Interviewer: How does the starting design, a 77-residue minibinder, sit on its target, an ArsR family transcriptional regulator?

Target: MAYFDDMTEQEIRQNKAIRGYIVRALAKGNQNSLLVRQITNALLADNLITVPDISKQLSYLEDGGYIEFTDKRATAYNAYRRDAVIQLTKAGVDLVEGTRDDPGVDV

Starting design: SNRLYESDLGFMLEMFLEHLERQNPGVAGPVAKARKLAEEAVAKIAALDLSEEERQRREREAFDQVKDAFEARVRAQ

The two are predicted to dock like this:
């Protein structure tokens, strides 16, 4: 049980870190926006992910109201294939600036 | 001023440095120096009237040197 719990805690911590990384990255982009490809490549280069698939984290952030896709046809699950642009919402900016808190996002 | 994340290569370097400092506050000194050296390189390259291809090549070379020096400083701590 201890080994299983340690692995689960690491996965939760990693997810929070990836989500925080994504919102901080967007805040550096022009108009708080970046291509999903740009963010994915940075995450790969920093060894936070091992495959170019961040759909789960994008879904989490979209459901939380922190990001949106500028193309109405894009979803978290097709965003990489469609080379989508994602942008911080007002709530996403509040997270990055520290005026809003979410325990699921380690900003 | 010429911020790192005005180019794709600079963006990736900034995210790399930010990520490492968040993981290990003990590298804050090396990170601050690496960021300063990279920003100085960007400013020097921007002052040259280079083609976009030459600018990117020079940035890649400069940032590789910055990363190598950073890693050496961290190892020496």
């Amino acid at each position: 049980m201890a080994y299983f719990d340690d692995m689960t805690e690491q996965e939760i911590r990693q997810n929070k870190a990836i989500r925080g990384y994504i919102v901080r990255a967007l805040a550096k982009g022009n108009q708080n926006s970046l291509l999903v490809r740009q963010i994915t490549n940075a995450l790969l280069a920093d060894n936070l992910i091992t495959v170019p698939d961040i759909s789960k984290q994008l879904s989490y952030l979209e459901d939380g109201g922190y990001i949106e896709f500028t193309d109405k046809r894009a979803t978290a699950y097709n965003a990489y294939r469609r080379d989508a642009v994602i942008q911080l919402t007002k709530a996403g900016v509040d997270l990055v600036e520290g005026t809003r808190d979410d325990p699921g996002v380690d900003v | 001023s010429n911020r790192l994340y005005e180019s794709d290569l600079g963006f990736m370097l900034e995210m790399f440095l930010e990520h490492l400092e968040r993981q290990n506050p003990g590298v804050a000194g090396p990170v601050a120096k690496a960021r300063k050296l990279a920003e100085e390189a960007v400013a020097k390259i921007a002052a040259l009237d280079l083609s976009e291809e030459e600018r990117q090549r020079r940035e890649r070379e400069a940032f590789d040197q910055v990363k190598d020096a950073f890693e050496a400083r961290v190892r020496a701590q």

Designer: Mainly through its first helix. Binder Phe11, Met12 and Met15 cover a patch formed by target Tyr21, Ala25, Lys28, Leu34 and Ala42. Binder Glu18 pairs with target Arg24 and Lys28, His19 rests on target Asp46 and Leu48, and Arg22 pairs with target Asp106. All structures and outcomes here are computed predictions, not measurements.

Interviewer: What happens when the binder has tyrosine in place of Phe16, valine in place of Glu18 and phenylalanine in place of Arg22?

Designer: It is a far poorer predicted binder than the start, with no reliable pose. Removing the salt bridges of Glu18 and Arg22 is a plausible cause.

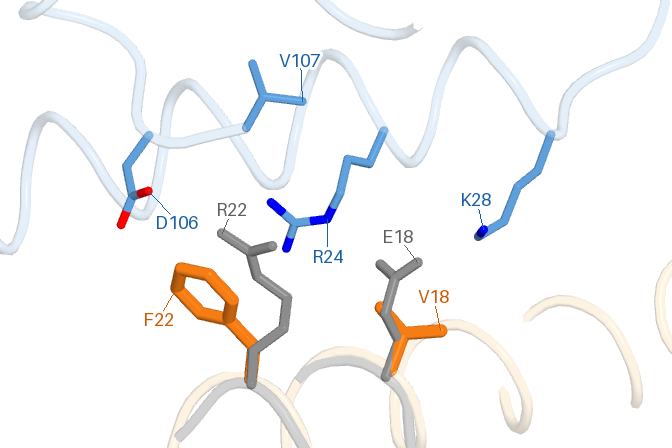
Phe22 and Val18 laid onto the earlier pose near target Arg24, Lys28 and Asp106, with old side chains gray, new ones orange and target residues blue. Each close-up shows one of several predicted models, with close polar atoms joined by dashes; the text follows the consensus of the predictions, so the two can differ.

Interviewer: And leucine in place of Phe11, lysine in place of Phe16 and tryptophan in place of Glu18?

Designer: That underperforms badly in silico and cannot be placed with confidence. Leucine may cover Phe11's patch less fully, and tryptophan cannot replace Glu18's charge.

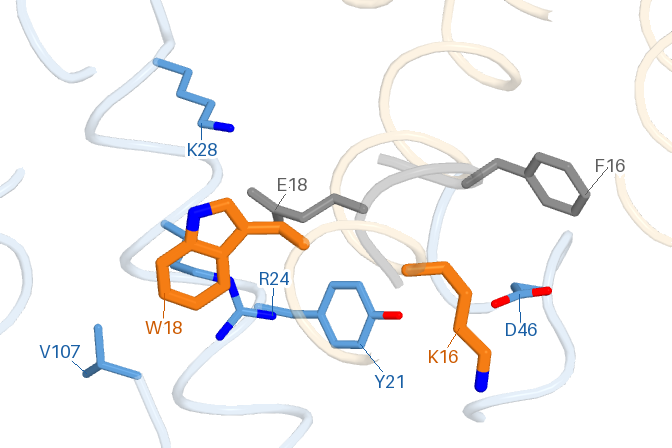
The changes to Trp18 and Lys16, with target Arg24, Lys28 and Asp46.

Interviewer: Tryptophan in place of Phe11, glycine in place of Phe16 and aspartate in place of Glu18?

Designer: Again a far poorer predicted binder, its position unresolved. Tryptophan might crowd Phe11's site, and glycine might loosen the helix.

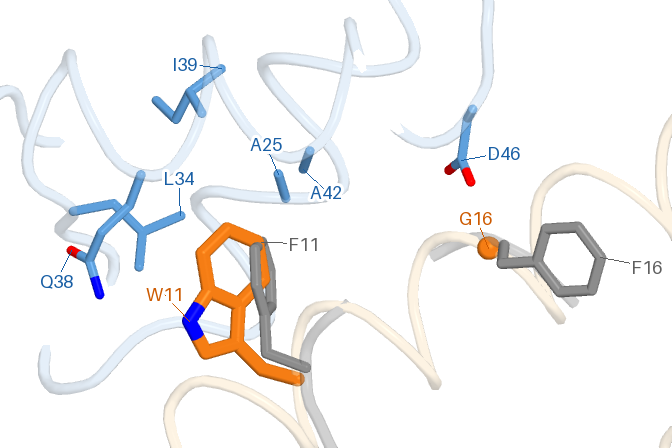
The changes to Trp11 and Gly16, with target Ala25, Leu34, Ala42 and Asp46.

Interviewer: Aspartate in place of Glu18, and arginine in place of both His19 and Leu20?

Designer: This design outperforms the start in silico and becomes the running best. Arg19 lies against target Tyr21 and Leu48 and forms a salt bridge with target Asp46. Arg20 pairs with that same aspartate, where leucine had no lasting contact. Asp18 keeps glutamate's partners, though Arg22 loses target Asp106. Positive charge around target Asp46 probably helps, but no change is isolated.

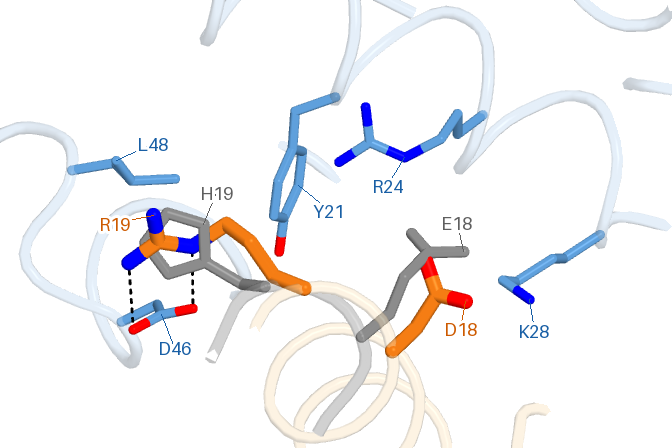
The changes to Arg19 and Asp18, with target Tyr21, Arg24, Lys28 and Asp46.

Interviewer: What about tyrosine in place of Arg19, asparagine in place of Arg20 and methionine in place of Phe63?

Designer: In silico it greatly underperforms the running best. Tyr19 preserves arginine's packing, but the salt bridges to target Asp46 disappear, as does Phe63's contact with target Ala45.

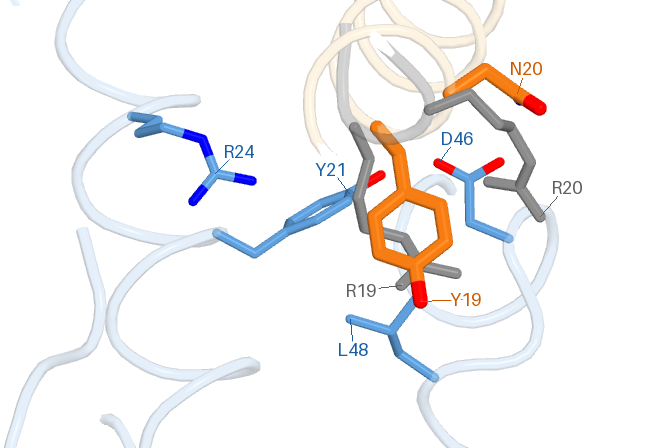
The changes to Tyr19 and Asn20, with target Tyr21, Asp46 and Leu48.

Interviewer: Tyrosine in place of Phe16, glutamate in place of Asp18 and histidine in place of Arg19?

Designer: A poorer predicted binder. Tyr16 and Glu18 keep similar contacts, but neither His19 nor the unchanged Arg20 pairs with target Asp46, which may explain the drop.

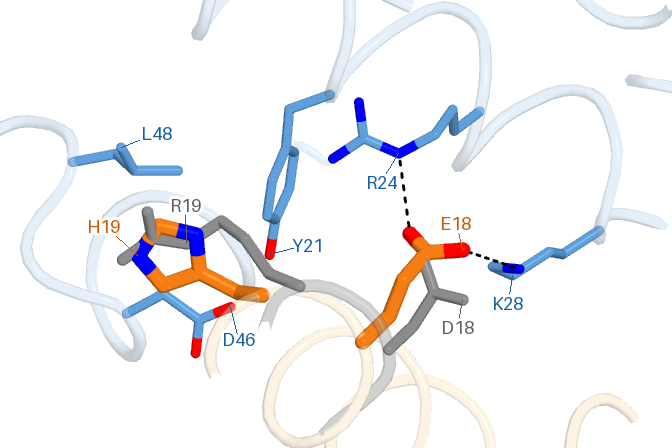
The changes to His19 and Glu18, with target Arg24, Lys28, Asp46 and Leu48.

Interviewer: Valine in place of both Tyr5 and Met15, with glycine in place of Phe16?

Designer: It underperforms heavily in silico, without a dependable pose. Valine probably lacks Met15's reach to target Tyr21, Ala25 and Lys28, and both valine and glycine suit helices poorly.

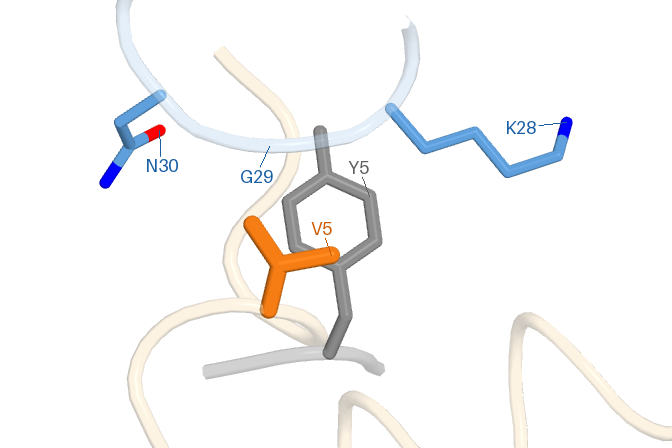
The change to Val5, with target Lys28, Gly29 and Asn30.

Interviewer: Glutamate in place of Asp18, histidine in place of Arg19 and alanine in place of Asp68?

Designer: The result is a far poorer predicted binder. His19 touches target Asp46 without arginine's salt bridge, and Met12 leaves target Ala45. Position 68 has no stable contact either way, so the contacts don't explain so large a drop.

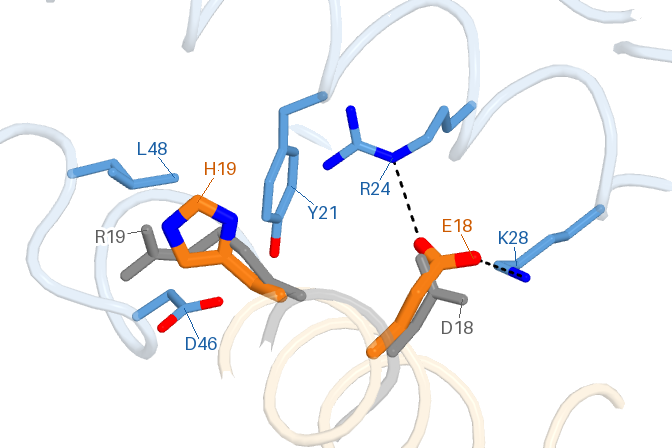
The changes to His19 and Glu18, with target Tyr21, Arg24, Lys28 and Asp46.

Interviewer: How about serine in place of Arg3, histidine in place of Phe11 and valine in place of Met12?

Designer: That underperforms in silico. His11 loses phenylalanine's packing against target Ala25 and Ala42, and Val12 misses target Ala45. These alanines seem to favor larger hydrophobic partners.

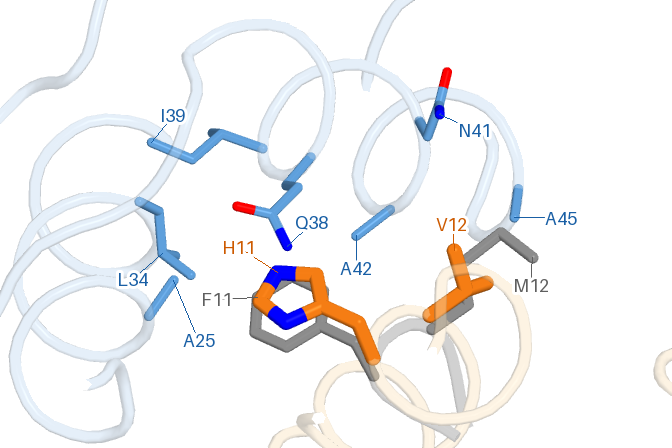
The changes to His11 and Val12, with target Ala25, Leu34, Ala42 and Ala45.

Interviewer: Isoleucine in place of both Met15 and Arg20, and serine in place of Arg22?

Designer: A much poorer predicted binder, and its pose shifts. Position 15 loses target Lys28, position 20 loses target Asp46, and position 22 loses target Arg24. Any of these could contribute.

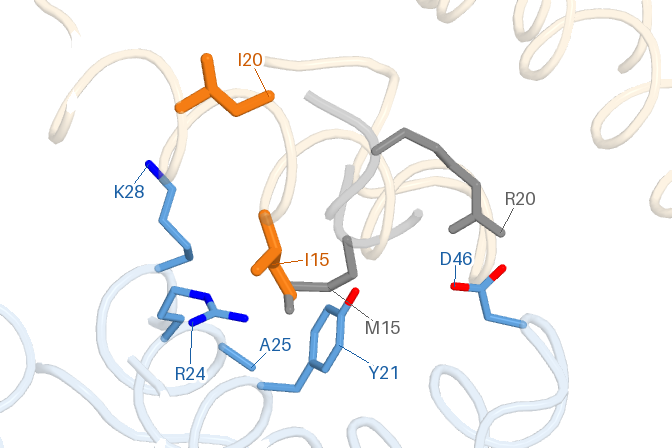
The changes to Ile15 and Ile20, with target Tyr21, Ala25, Lys28 and Asp46.

Interviewer: Valine in place of Phe16, alanine in place of Asp18 and leucine in place of Phe63?

Designer: It underperforms by a wide margin in silico. Val16 still meets target Asp46, but Ala18 cannot pair with target Arg24 or Lys28, and Leu63 loses target Ala45. Lost charge and lost packing may both matter.

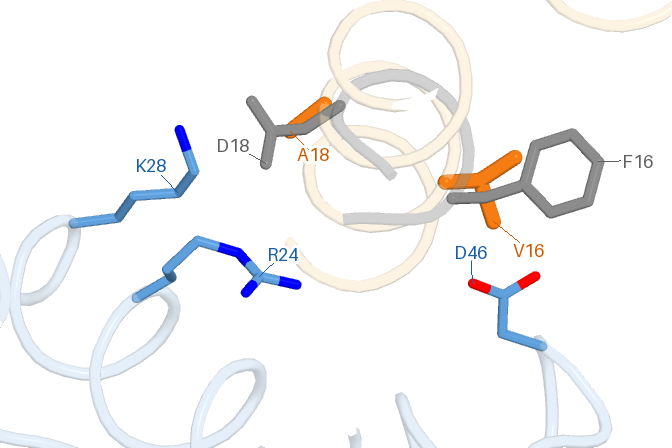
The changes to Ala18 and Val16, with target Arg24, Lys28 and Asp46.

Interviewer: Tryptophan in place of Tyr5, tyrosine in place of Glu14 and methionine in place of Arg19?

Designer: These make a far poorer predicted binder. Tyr14 offers target Lys28 a hydrogen bond instead of a salt bridge, while Met19 keeps target Tyr21 but gives up target Asp46 and Leu48. Neutral side chains appear to be weak substitutes here.

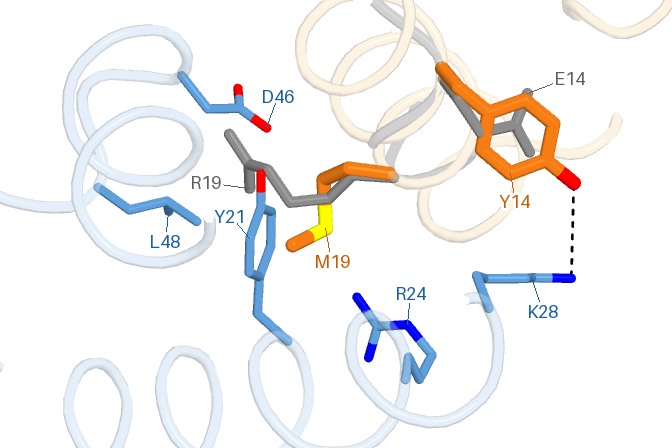
The changes to Met19 and Tyr14, with target Tyr21, Lys28 and Asp46.

Interviewer: And glutamate in place of Tyr5, isoleucine in place of Arg19 and lysine in place of Arg20?

Designer: In silico it underperforms severely, and no clear pose emerges. Lysine keeps its position positive, but isoleucine cannot supply Arg19's salt bridge, which is one possible reason.

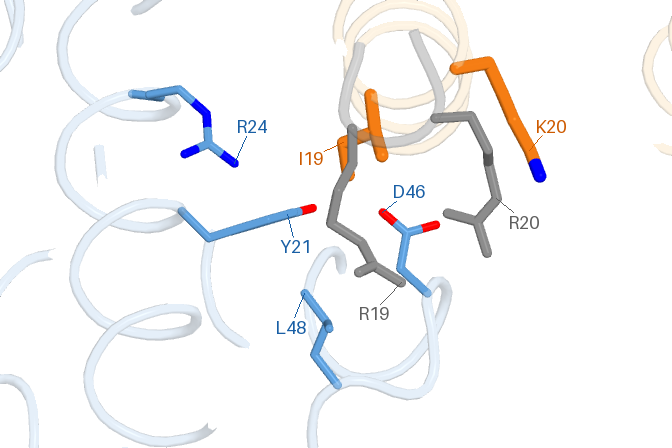
The changes to Ile19 and Lys20, with target Tyr21, Asp46 and Leu48.

Interviewer: Tyrosine in place of Asp8, valine in place of Met15 and asparagine in place of Arg20?

Designer: A far poorer predicted binder, with uncertain placement. Asp8 only grazes target Gln38 in the running best, so losing Met15's packing and Arg20's charge seems the likelier cause.

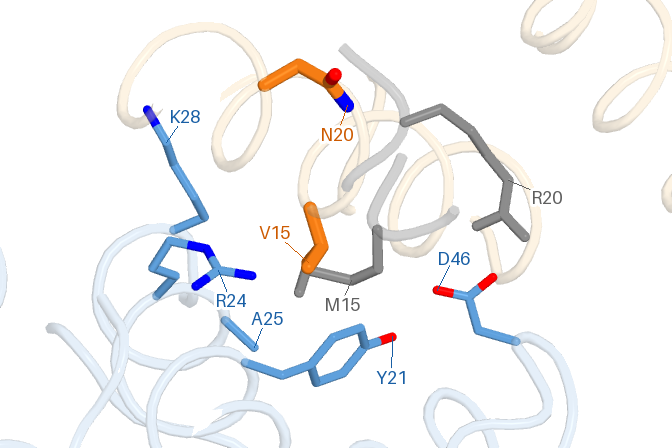
The changes to Val15 and Asn20, with target Tyr21, Ala25 and Asp46.

Interviewer: Tryptophan in place of Tyr5, methionine in place of Phe11 and phenylalanine in place of Met15?

Designer: This greatly underperforms in silico. Met11 retains only target Leu34, Phe15 trades target Ala25 and Lys28 for target Ala42 and Leu43, and Asp18 loses target Lys28, although Trp5 gains it. Hydrophobic character alone seems insufficient without the matching shape.

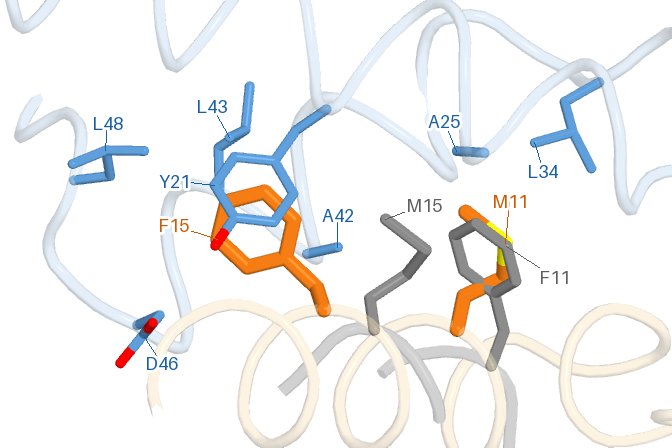
The changes to Phe15 and Met11, with target Tyr21, Ala25, Leu34 and Ala42.

Interviewer: Glutamate in place of Asp18, and tyrosine in place of both Arg19 and Arg22?

Designer: It is a much poorer predicted binder. Tyr22 gains a hydrogen bond to target Asp106, apparently too little to offset the salt bridges lost from position 19 to target Asp46 and from position 18 to target Lys28.

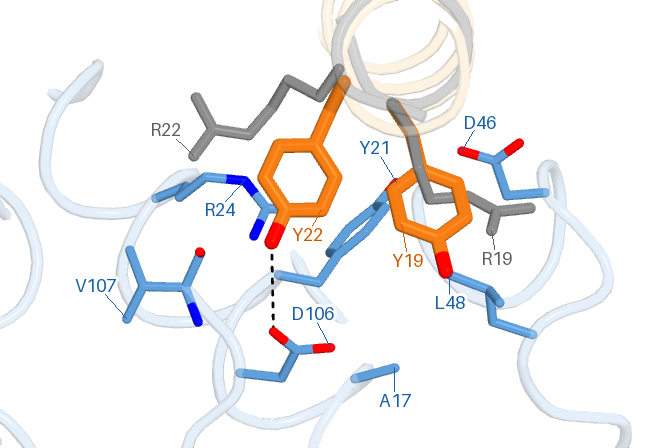
The changes to Tyr19 and Tyr22, with target Tyr21, Arg24, Asp46 and Asp106.

Interviewer: Asparagine in place of Leu4, glutamine in place of Glu6 and glutamate in place of Gly10?

Designer: This outperforms the running best in silico and replaces it. None of the old residues holds the target steadily, and of the new ones only Asn4 brushes it, at target Asn30. However, binder Arg3 gains backbone hydrogen bonds to the backbone of target Lys28 and Asn30, while Asp18 loses its salt bridge to target Arg24. The benefit may be indirect, from a better seated loop.

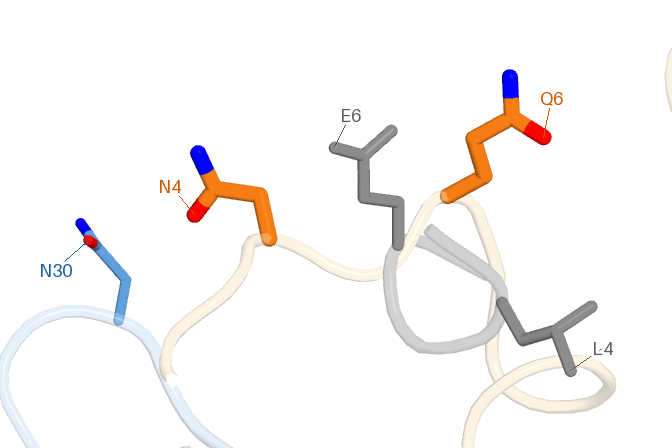
The changes to Asn4 and Gln6 near target Asn30, with the old binder laid onto the new pose.

Interviewer: Histidine in place of Glu14, tyrosine in place of Arg19 and methionine in place of Arg22?

Designer: Against the new running best, it is a far poorer predicted binder. His14 loses target Lys28, and Tyr19 leaves target Tyr21, Asp46 and Leu48 for target Arg24, which Met22 also touches. The missing salt bridges probably contribute.

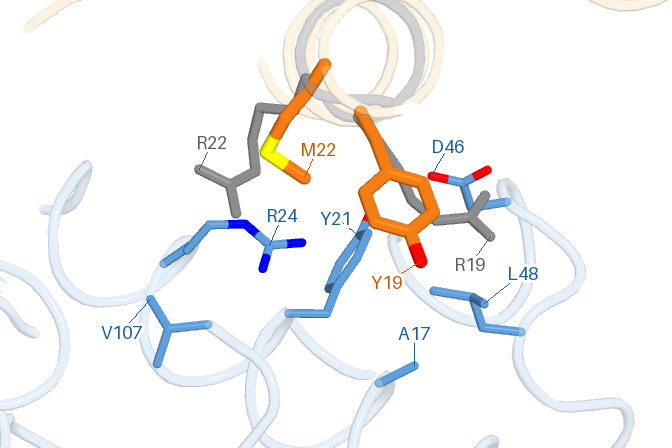
The changes to Tyr19 and Met22, with target Tyr21, Arg24, Asp46 and Val107.

Interviewer: Which design is best overall?

Designer: The one carrying Asn4, Gln6, Glu10, Asp18, Arg19 and Arg20. It is a far better predicted binder than the start, with a confidently modelled interface.

Final design: SNRNYQSDLEFMLEMFLDRRERQNPGVAGPVAKARKLAEEAVAKIAALDLSEEERQRREREAFDQVKDAFEARVRAQ

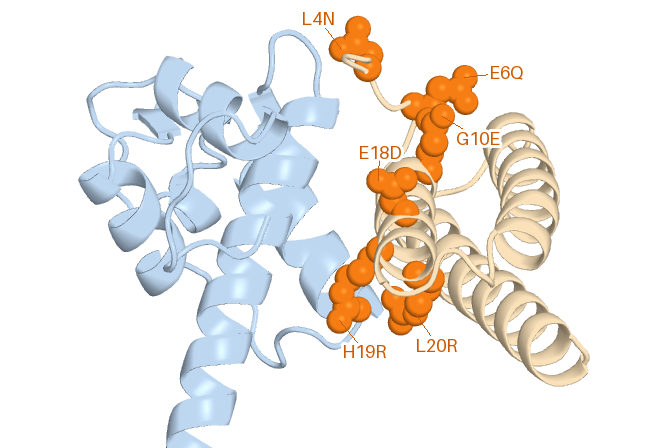
The whole final complex, with the target pale blue, the binder pale orange and side chains that differ from the start as orange spheres.

Interviewer: So what does this target want from a binder?

Designer: The predictions favor a helix with a hydrophobic center flanked by matching charges, though the changes come in groups, so individual roles are inferred. Binder Phe11, Met12 and Met15 cover the patch around target Ala25, Leu34 and Ala42, supported by Phe16 on target Asp46 and Phe63 on target Ala45. Acidic side chains at binder positions 14 and 18 face target Lys28, arginines at 19 and 20 face target Asp46, and the opening loop bonds to the target's backbone. The predictions disfavor neutralizing those charges, reshaping positions 11 and 15, or putting glycine at 16. The most consistent preference is for arginine at 19, which offers both packing and charge: every design that replaces it is a poorer predicted binder.